Reworking a minibinder against the small subunit of nitrite reductase

The starting design was a helical minibinder of 92 residues that laid its third and fourth helices across the small subunit of Escherichia coli nitrite reductase (NADH). Every structure and binding outcome here was computed, and none came from an experiment.

Target: MSQWKDICKIDDILPETGVCALLGDEQVAIFRPYHSDQVFAISNIDPFFESSVLSRGLIAEHQGELWVASPLKKQRFRLSDGLCMEDEQFSVKHYEARVKDGVVQLRG

Starting binder: MSLKEQFEKYVEFEAIEQIKKISKLVIKFLESKDVEEKKKIEKEVDKEYKKFAKEFFEKPYSDKELENIINFIILMGGFDMEYALFLFKENQ

A model of the two together, with the target as the first chain:
């Protein structure tokens, strides 16, 4: 059973932004879409460019779901599960993310 | 070429003022030895990058400008990794 790993304080992530974090040797994008403790985590790697940039994407709502548009070619990845809207073969890994006592935690 | 040197090139040669401003902040982050200062600078980088990103998504650019902006965004991934390593060390 994977253990929850402490990453940072929720106050380290500005609302409407994301940050890159490490979970072991994996590069994870953690997003804080609202002025709340709700967080989401997907791989930081844009699978089309193989570049670690997804935390720099723009968060947008589409049909009641949250997506991030990659800053490179604007492919969209669903925050809840990592699905790529434009081509599901290029979907990215999703991670469990939560805030406990003001600390952002990841589990892979 | 070090990450700092790559951002220094943007400060010296880049015409886009927001890219220069962000690059100066990243350099200050890389030079700082103070944990709380580094966190404050990173938040400022994020605020400035958000402004830049909105403008980039809305404004047309020449092919040359676009290539340079994409290269800058990929370079920002290098900074984001440095910050991720910083957070990792701070949460050991």
């Amino acid at each position: 059973m994977s253990q929850w790993k402490d990453i940072c304080k929720i106050d380290d992530i500005l609302p409407e932004t994301g940050v890159c974090a490490l979970l072991g040797d994996e590069q994870v994008a953690i997003f804080r879409p609202y002025h709340s403790d709700q967080v989401f985590a997907i791989s930081n790697i844009d699978p089309f460019f193989e570049s670690s940039v997804l935390s720099r994407g723009l968060i947008a709502e589409h049909q009641g779901e949250l997506w991030v548009a990659s800053p490179l070619k604007k492919q969209r990845f669903r925050l809840s599960d990592g699905l790529c809207m434009e081509d599901e073969q290029f979907s990215v890994k999703h991670y469990e993310a939560r805030v406990k006592d003001g600390v952002v935690q990841l589990r892979g | 070429m070090s990450l700092k040197e790559q951002f220094e090139k943007y400060v010296e040669f880049e015409a886009i003022e927001q890219i220069k401003k962000i690059s100066k902040l990243v350099i200050k982050f890389l030079e700082s030895k103070d944990v709380e200062e580094k966190k404050k600078i990173e938040k400022e980088v994020d605020k400035e990058y958000k402004k830049f990103a909105k403008e980039f998504f809305e404004k047309p650019y020449s092919d040359k400008e676009l290539e340079n902006i994409i290269n800058f965004i990929i370079l920002m991934g290098g900074f984001d990794m440095e910050y991720a390593l910083f957070l990792f060390k701070e949460n050991q």

Helix 3 made a largely charged contact, pairing K39, D46 and K50 with target D12, R56 and E16, respectively. Binder Y49 and D80 also converged on R56. Helix 4 was greasier: I73 sat against target V53, P71 and L72, while M81, A84, L85 and L87 covered the strands around target C8 and C20 to L22.

In trial 1, owing to A53Y, I73V and I74Q, the complex was predicted to weaken. On helix 3, Y53 reached much further than alanine, lying against target G57, L58 and P71 and hydrogen bonding to the backbone of A69 and S70. On helix 4, V73 kept the same partners and Q74 bonded to target S51. These richer contacts did not explain the loss, and the starting design stayed.

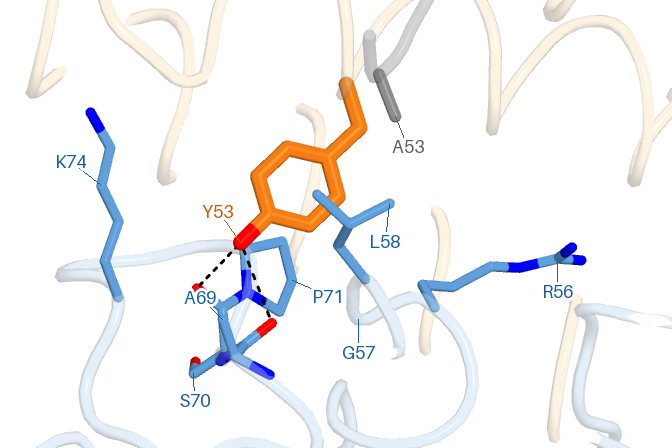
A53Y near target L58, A69, S70 and P71, with the old side chain gray, the new one orange and target residues blue. The close-ups each come from a single predicted structure, whose polar contacts are dashed; only those that persist from model to model count as bonds in the text.

In trial 2, variant D80Y, L85M and N91L behaved in the model as a far poorer binder, with no reliable placement. These helix 4 positions had supplied a salt bridge to target R56, packing against L22 and a hydrogen bond to the I7 backbone. Losing the polar groups was a plausible cause, though no swap was isolated.

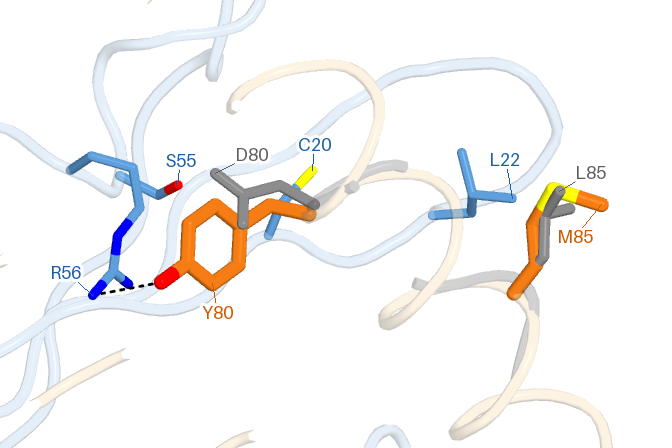
D80Y and L85M with target C20, L22, S55 and R56.

Trial 3 put G77S on the binder, and predicted affinity fell far below the running best. G77, on helix 4, had only grazed target S52, and the serine variant could not be placed with confidence. Perhaps this docking arrangement left little room for a side chain there.

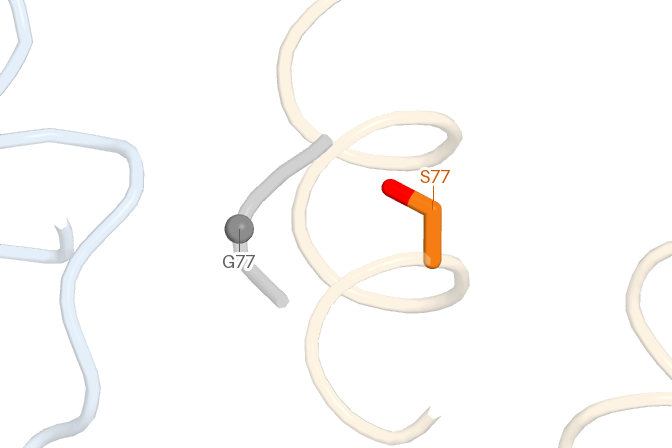
G77S, with the old binder laid onto the new pose and no target residue close enough to draw.

In trial 4, modeling suggested that, upon I70F, the binder gained affinity. The isoleucine on helix 4 had just brushed target L72, whereas the ring lay against target F49, L72 and K73. Its longer reach probably let it bury more nonpolar surface on these loops. This became the running best.

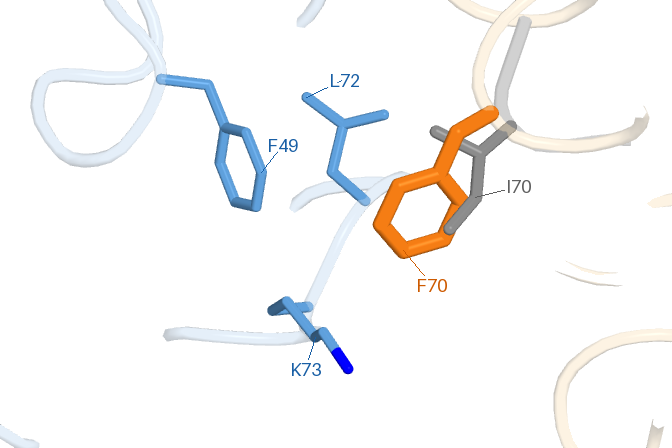
I70F with target F49, L72 and K73.

In trial 5, owing to V45D, K50N and A84W, the predicted complex weakened greatly and lost any well-defined geometry. V45 had skimmed target R56, K50 had paired with E16, and A84 had fitted against target C20 and A21. Tryptophan in an alanine's space was an obvious suspect, but the other swaps could have contributed.

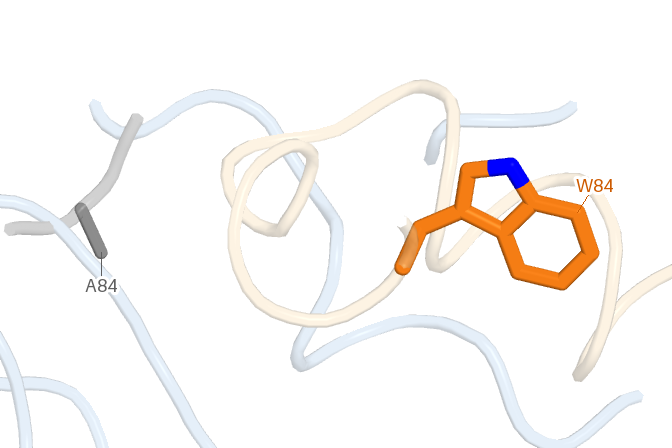
A84W, with the old binder superposed on the new pose and no target residue within drawing range.

In trial 6, variant L87H behaved as a poorer binder in the prediction. On helix 4, histidine kept leucine's contact with target C8 and added D12, but binder K39 lost its salt bridge to D12, and A53 and F57 came off target L58. A polar ring may have suited the cysteine's surroundings less well and shifted helix 3.

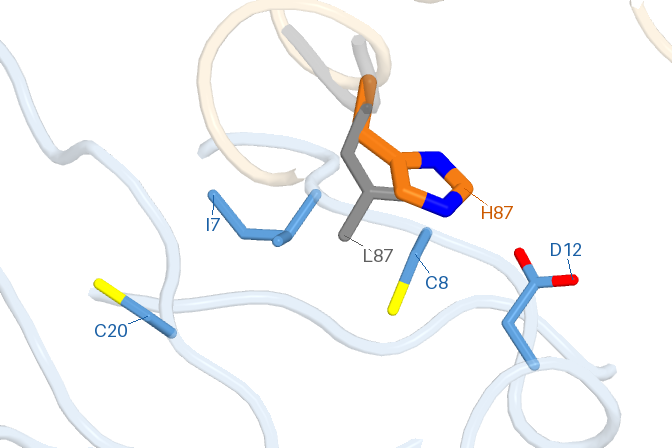
L87H with target I7, C8, D12 and C20.

Trial 7 introduced K43F, L85Y and N91V, and computed affinity dropped sharply. K43 and N91 had hydrogen bonded to the target backbone at D11 and I7, and L85 had rested on target L22. No dependable pose emerged, possibly because phenylalanine and valine side chains cannot make such bonds.

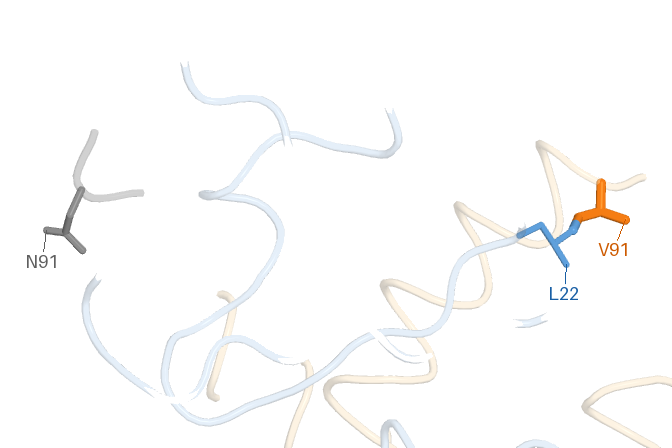
N91V with target L22, the old binder laid onto the new pose.

In trial 8, modeling suggested that, upon E42Q, P60S and F70I, the binder lost much of its affinity, and its position became uncertain. E42 had lightly touched target D12, V19 and R56, and P60, in a loop, had no regular partner. Removing the F70 ring presumably hurt, but the starting design had docked with isoleucine there, so that was unlikely to be the whole cause.

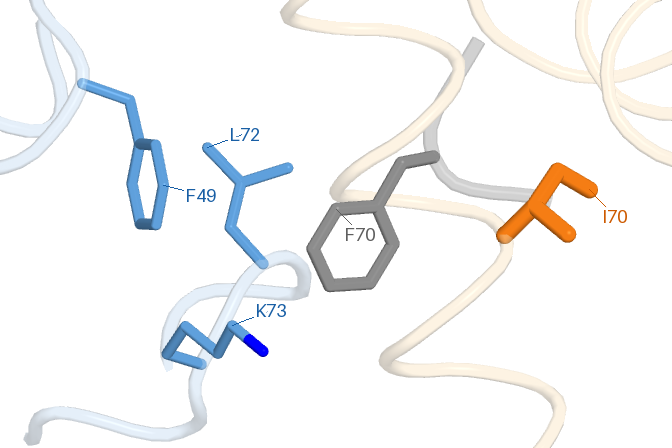
F70I with target F49, L72 and K73.

In trial 9, owing to I74E, M81V and N91R, the complex was predicted to weaken severely, leaving no trustworthy structure. On helix 4, I74 had bordered target V53 and L72, M81 had reached L22 and Q27, and N91 had held the I7 backbone. New charges and a shorter side chain may together have spoiled this largely nonpolar face.

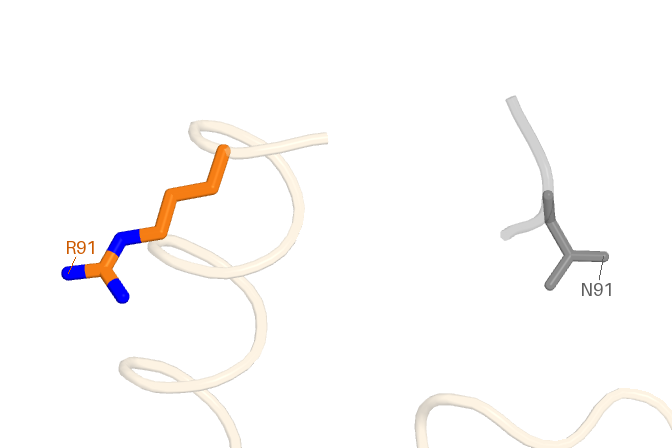
N91R, with the old binder overlaid on the new pose and no target residue near enough to show.

In trial 10, variant G77Q, D80I and N91H behaved in the model much like the running best, but docked differently. Q77 hydrogen bonded to target R56, I80 left that arginine for target L14 and T17, and H91 had no lasting partner. The new contacts apparently compensated for the old, though they did not show that glutamine fitted the original pose. The swaps were not kept.

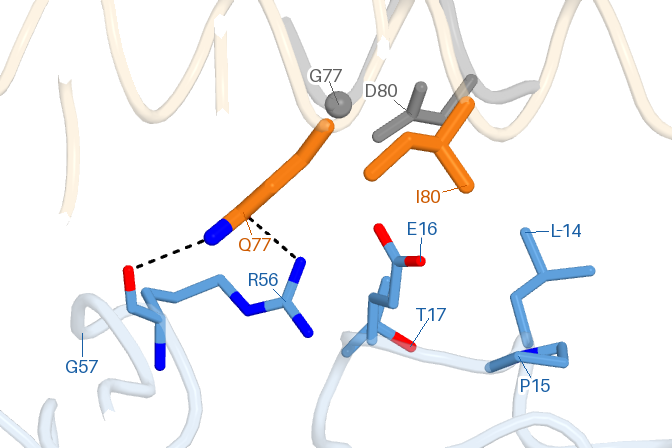
D80I and G77Q with target L14, T17 and R56, the old binder laid onto the new pose.

Trial 11 put Y49W on the binder, and predicted affinity decreased steeply. The tyrosine on helix 3 had lain against target R56, and the variant found no convincing placement. Either ring can stack on arginine, so the trouble may have been the larger ring's fit among these particular neighbours, but there were no reliable contacts to settle it.

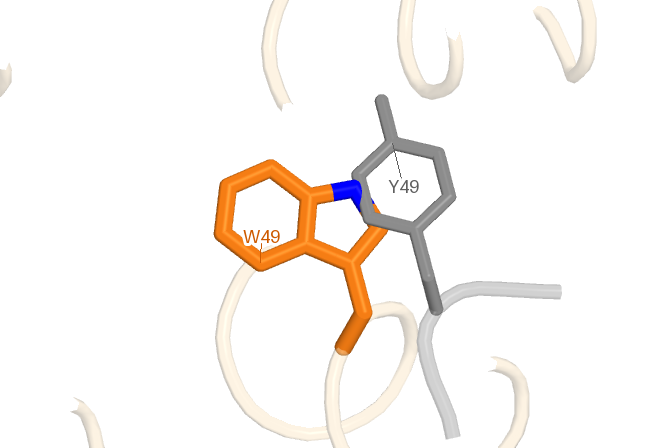
Y49W, with the old binder superposed on the new pose and no target residue close enough to draw.

In trial 12, modeling suggested that, upon V45D, A53W and M81E, the binder lost a great deal of affinity. The original residues had met target R56 (lightly), L58, and L22 with Q27, respectively. The new pose was too uncertain to read, although bulk beside L58 or charge beside L22 could each have been costly.

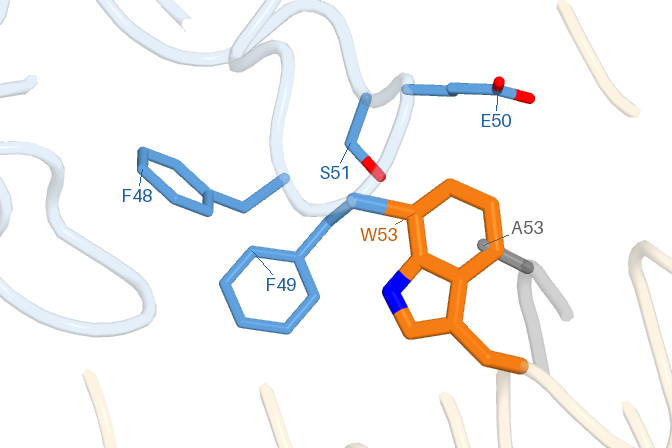
A53W with target F48, F49, E50 and S51, the old binder laid onto the new pose.

In trial 13, owing to E42L, K50L and Y83F, the complex was predicted to strengthen. L50 gave up the salt bridge to target E16 and instead nestled against E16 and T17, while binder K54, a turn along helix 3, took over the pairing. L42 and F83 made no consistent contact, and K39 and K43 loosened around target D12 and L14. Adding packing while keeping E16 paired may have helped, though the credit could not be divided. All three swaps entered the running best.

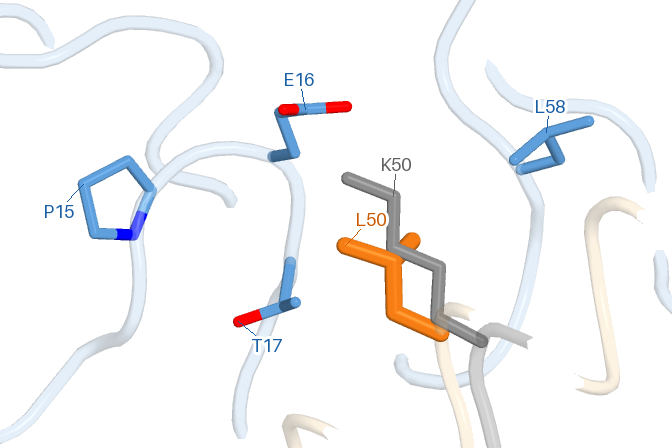
K50L with target P15, E16, T17 and L58.

In trial 14, variant I27V, Y49W and A53I behaved as an improved binder in the prediction. W49 lay along target R56 and added a hydrogen bond to its backbone. I53 pressed against target L58 and P71, where alanine had scarcely reached L58, and V27, on helix 2, stayed off the interface. Since Y49W alone had fared so badly, its fit seemed to depend on context, perhaps the neighbouring L50 or I53. All three were carried forward.

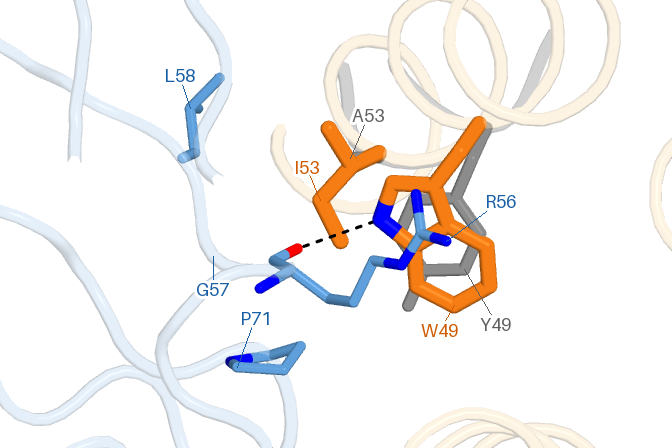
A53I and Y49W with target R56, G57, L58 and P71.

Trial 15 introduced F70I, M76V and F88N on helix 4, and computed affinity roughly matched the running best. I70 drew back from target F49, L72 and K73, while V76 closed on R56, and N88 bonded to target K5 and leaned on L22. Gains and losses may have cancelled, and the running best was unchanged.

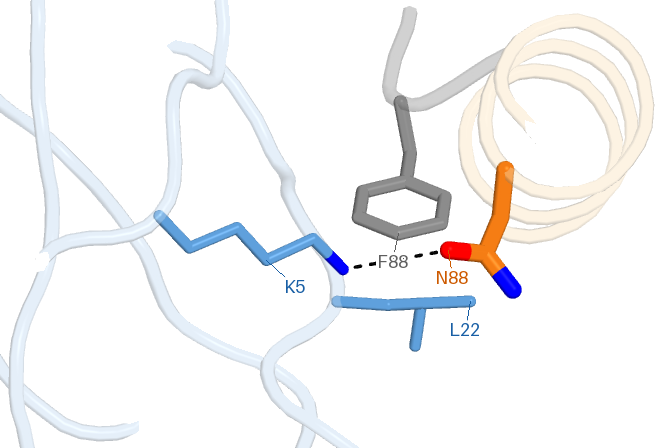
F88N with target K5 and L22, the old binder laid onto the new pose.

In trial 16, modeling suggested that, upon D46S, L85Q and F86L, the binder gained a little affinity. S46 replaced the salt bridge to target R56 with a hydrogen bond and tucked against L14 and T17, and binder K39 paired with target D12 again. Q85 largely let go of target L22, while position 86 remained out of contact. A small hydroxyl side chain may have let helix 3 settle more snugly, though it was not tested alone. This became the running best.

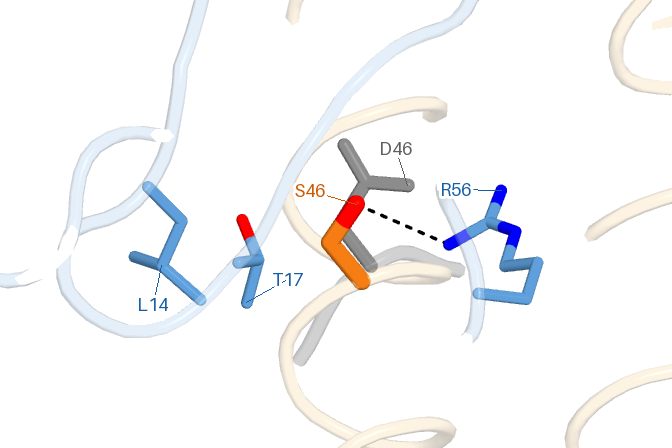
D46S with target L14, T17 and R56.

In trial 17, with I73V, the predicted complex stayed about as strong as before. Valine still met target V53, P71 and L72, so this nonpolar patch seemed to tolerate one less carbon. The swap was not kept, but it suggested that the loss in trial 1 lay with A53Y or I74Q.

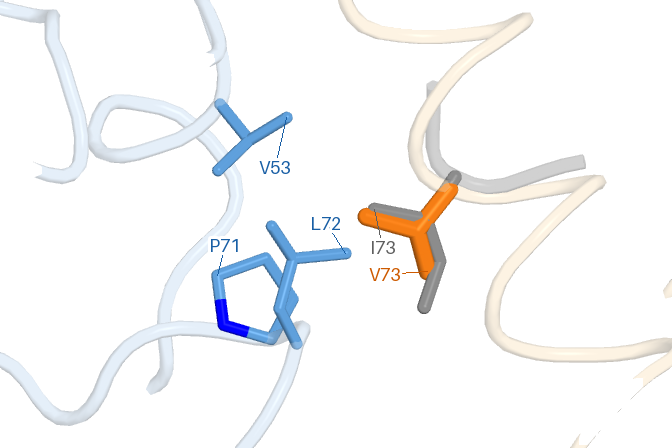
I73V with target V53, P71 and L72.

In trial 18, variant F70L, M76W and L87H behaved in the model as a badly compromised binder. L70 stayed on target L72, W76 leaned on R56, and H87 again touched C8 and D12. Meanwhile binder S46 lost its hold on target R56 and T17, and I74 left L72. The tryptophan may have crowded the arginine, although L87H had already been unfavorable alone.

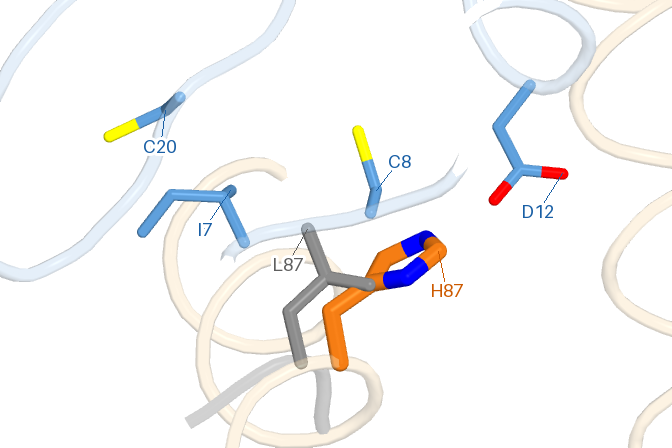
L87H with target I7, C8, D12 and C20.

The overall best was the design from trial 16, predicted to bind far better than the start. It carried I27V, E42L, D46S, Y49W, K50L, A53I, I70F, Y83F, L85Q and F86L.

Final binder: MSLKEQFEKYVEFEAIEQIKKISKLVVKFLESKDVEEKKKILKEVSKEWLKFIKEFFEKPYSDKELENIFNFIILMGGFDMEFAQLLFKENQ

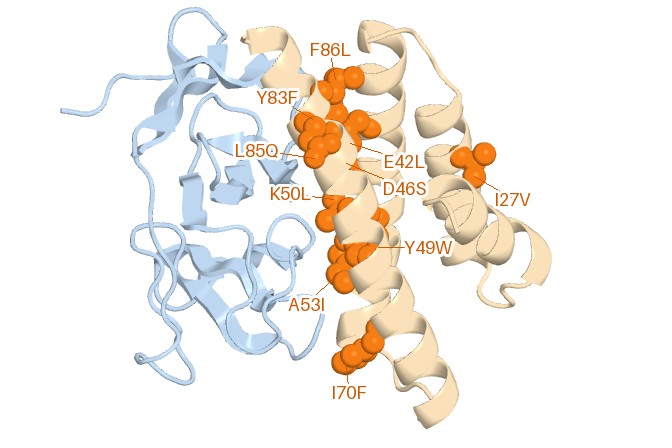
The final complex, with the target pale blue, the binder pale orange and side chains that differ from the start as orange spheres.

The predictions favored a binder that surrounded target R56 with an aromatic ring at 49, a small hydrogen-bonding side chain at 46 and, in this pose, an acid at 80. They favored nonpolar cover for the nearby surface: isoleucine at 53 and phenylalanine at 57 over target L58 and P71, and phenylalanine at 70 with isoleucine or valine at 73 around target L72. Of these, only the ring at 70 was shown to help by itself. Lysines at 39 and 54 answered target D12 and E16, leaving leucine at 50 free to pack. Along the target's strands, the best design kept binder M81, a small A84 and a nonpolar L87, with N91 and K43 bonding to target backbone.

The clearest things to avoid, by these predictions, were serine at 77 and histidine at 87. Bulky aromatics at 53, 76 or 84, polar side chains at 74 and acids at 45 or 81 were also suspect, though tested only alongside other swaps. Tryptophan at 49 was favored only in a background that included L50 and I53, so it is best judged together with its neighbours.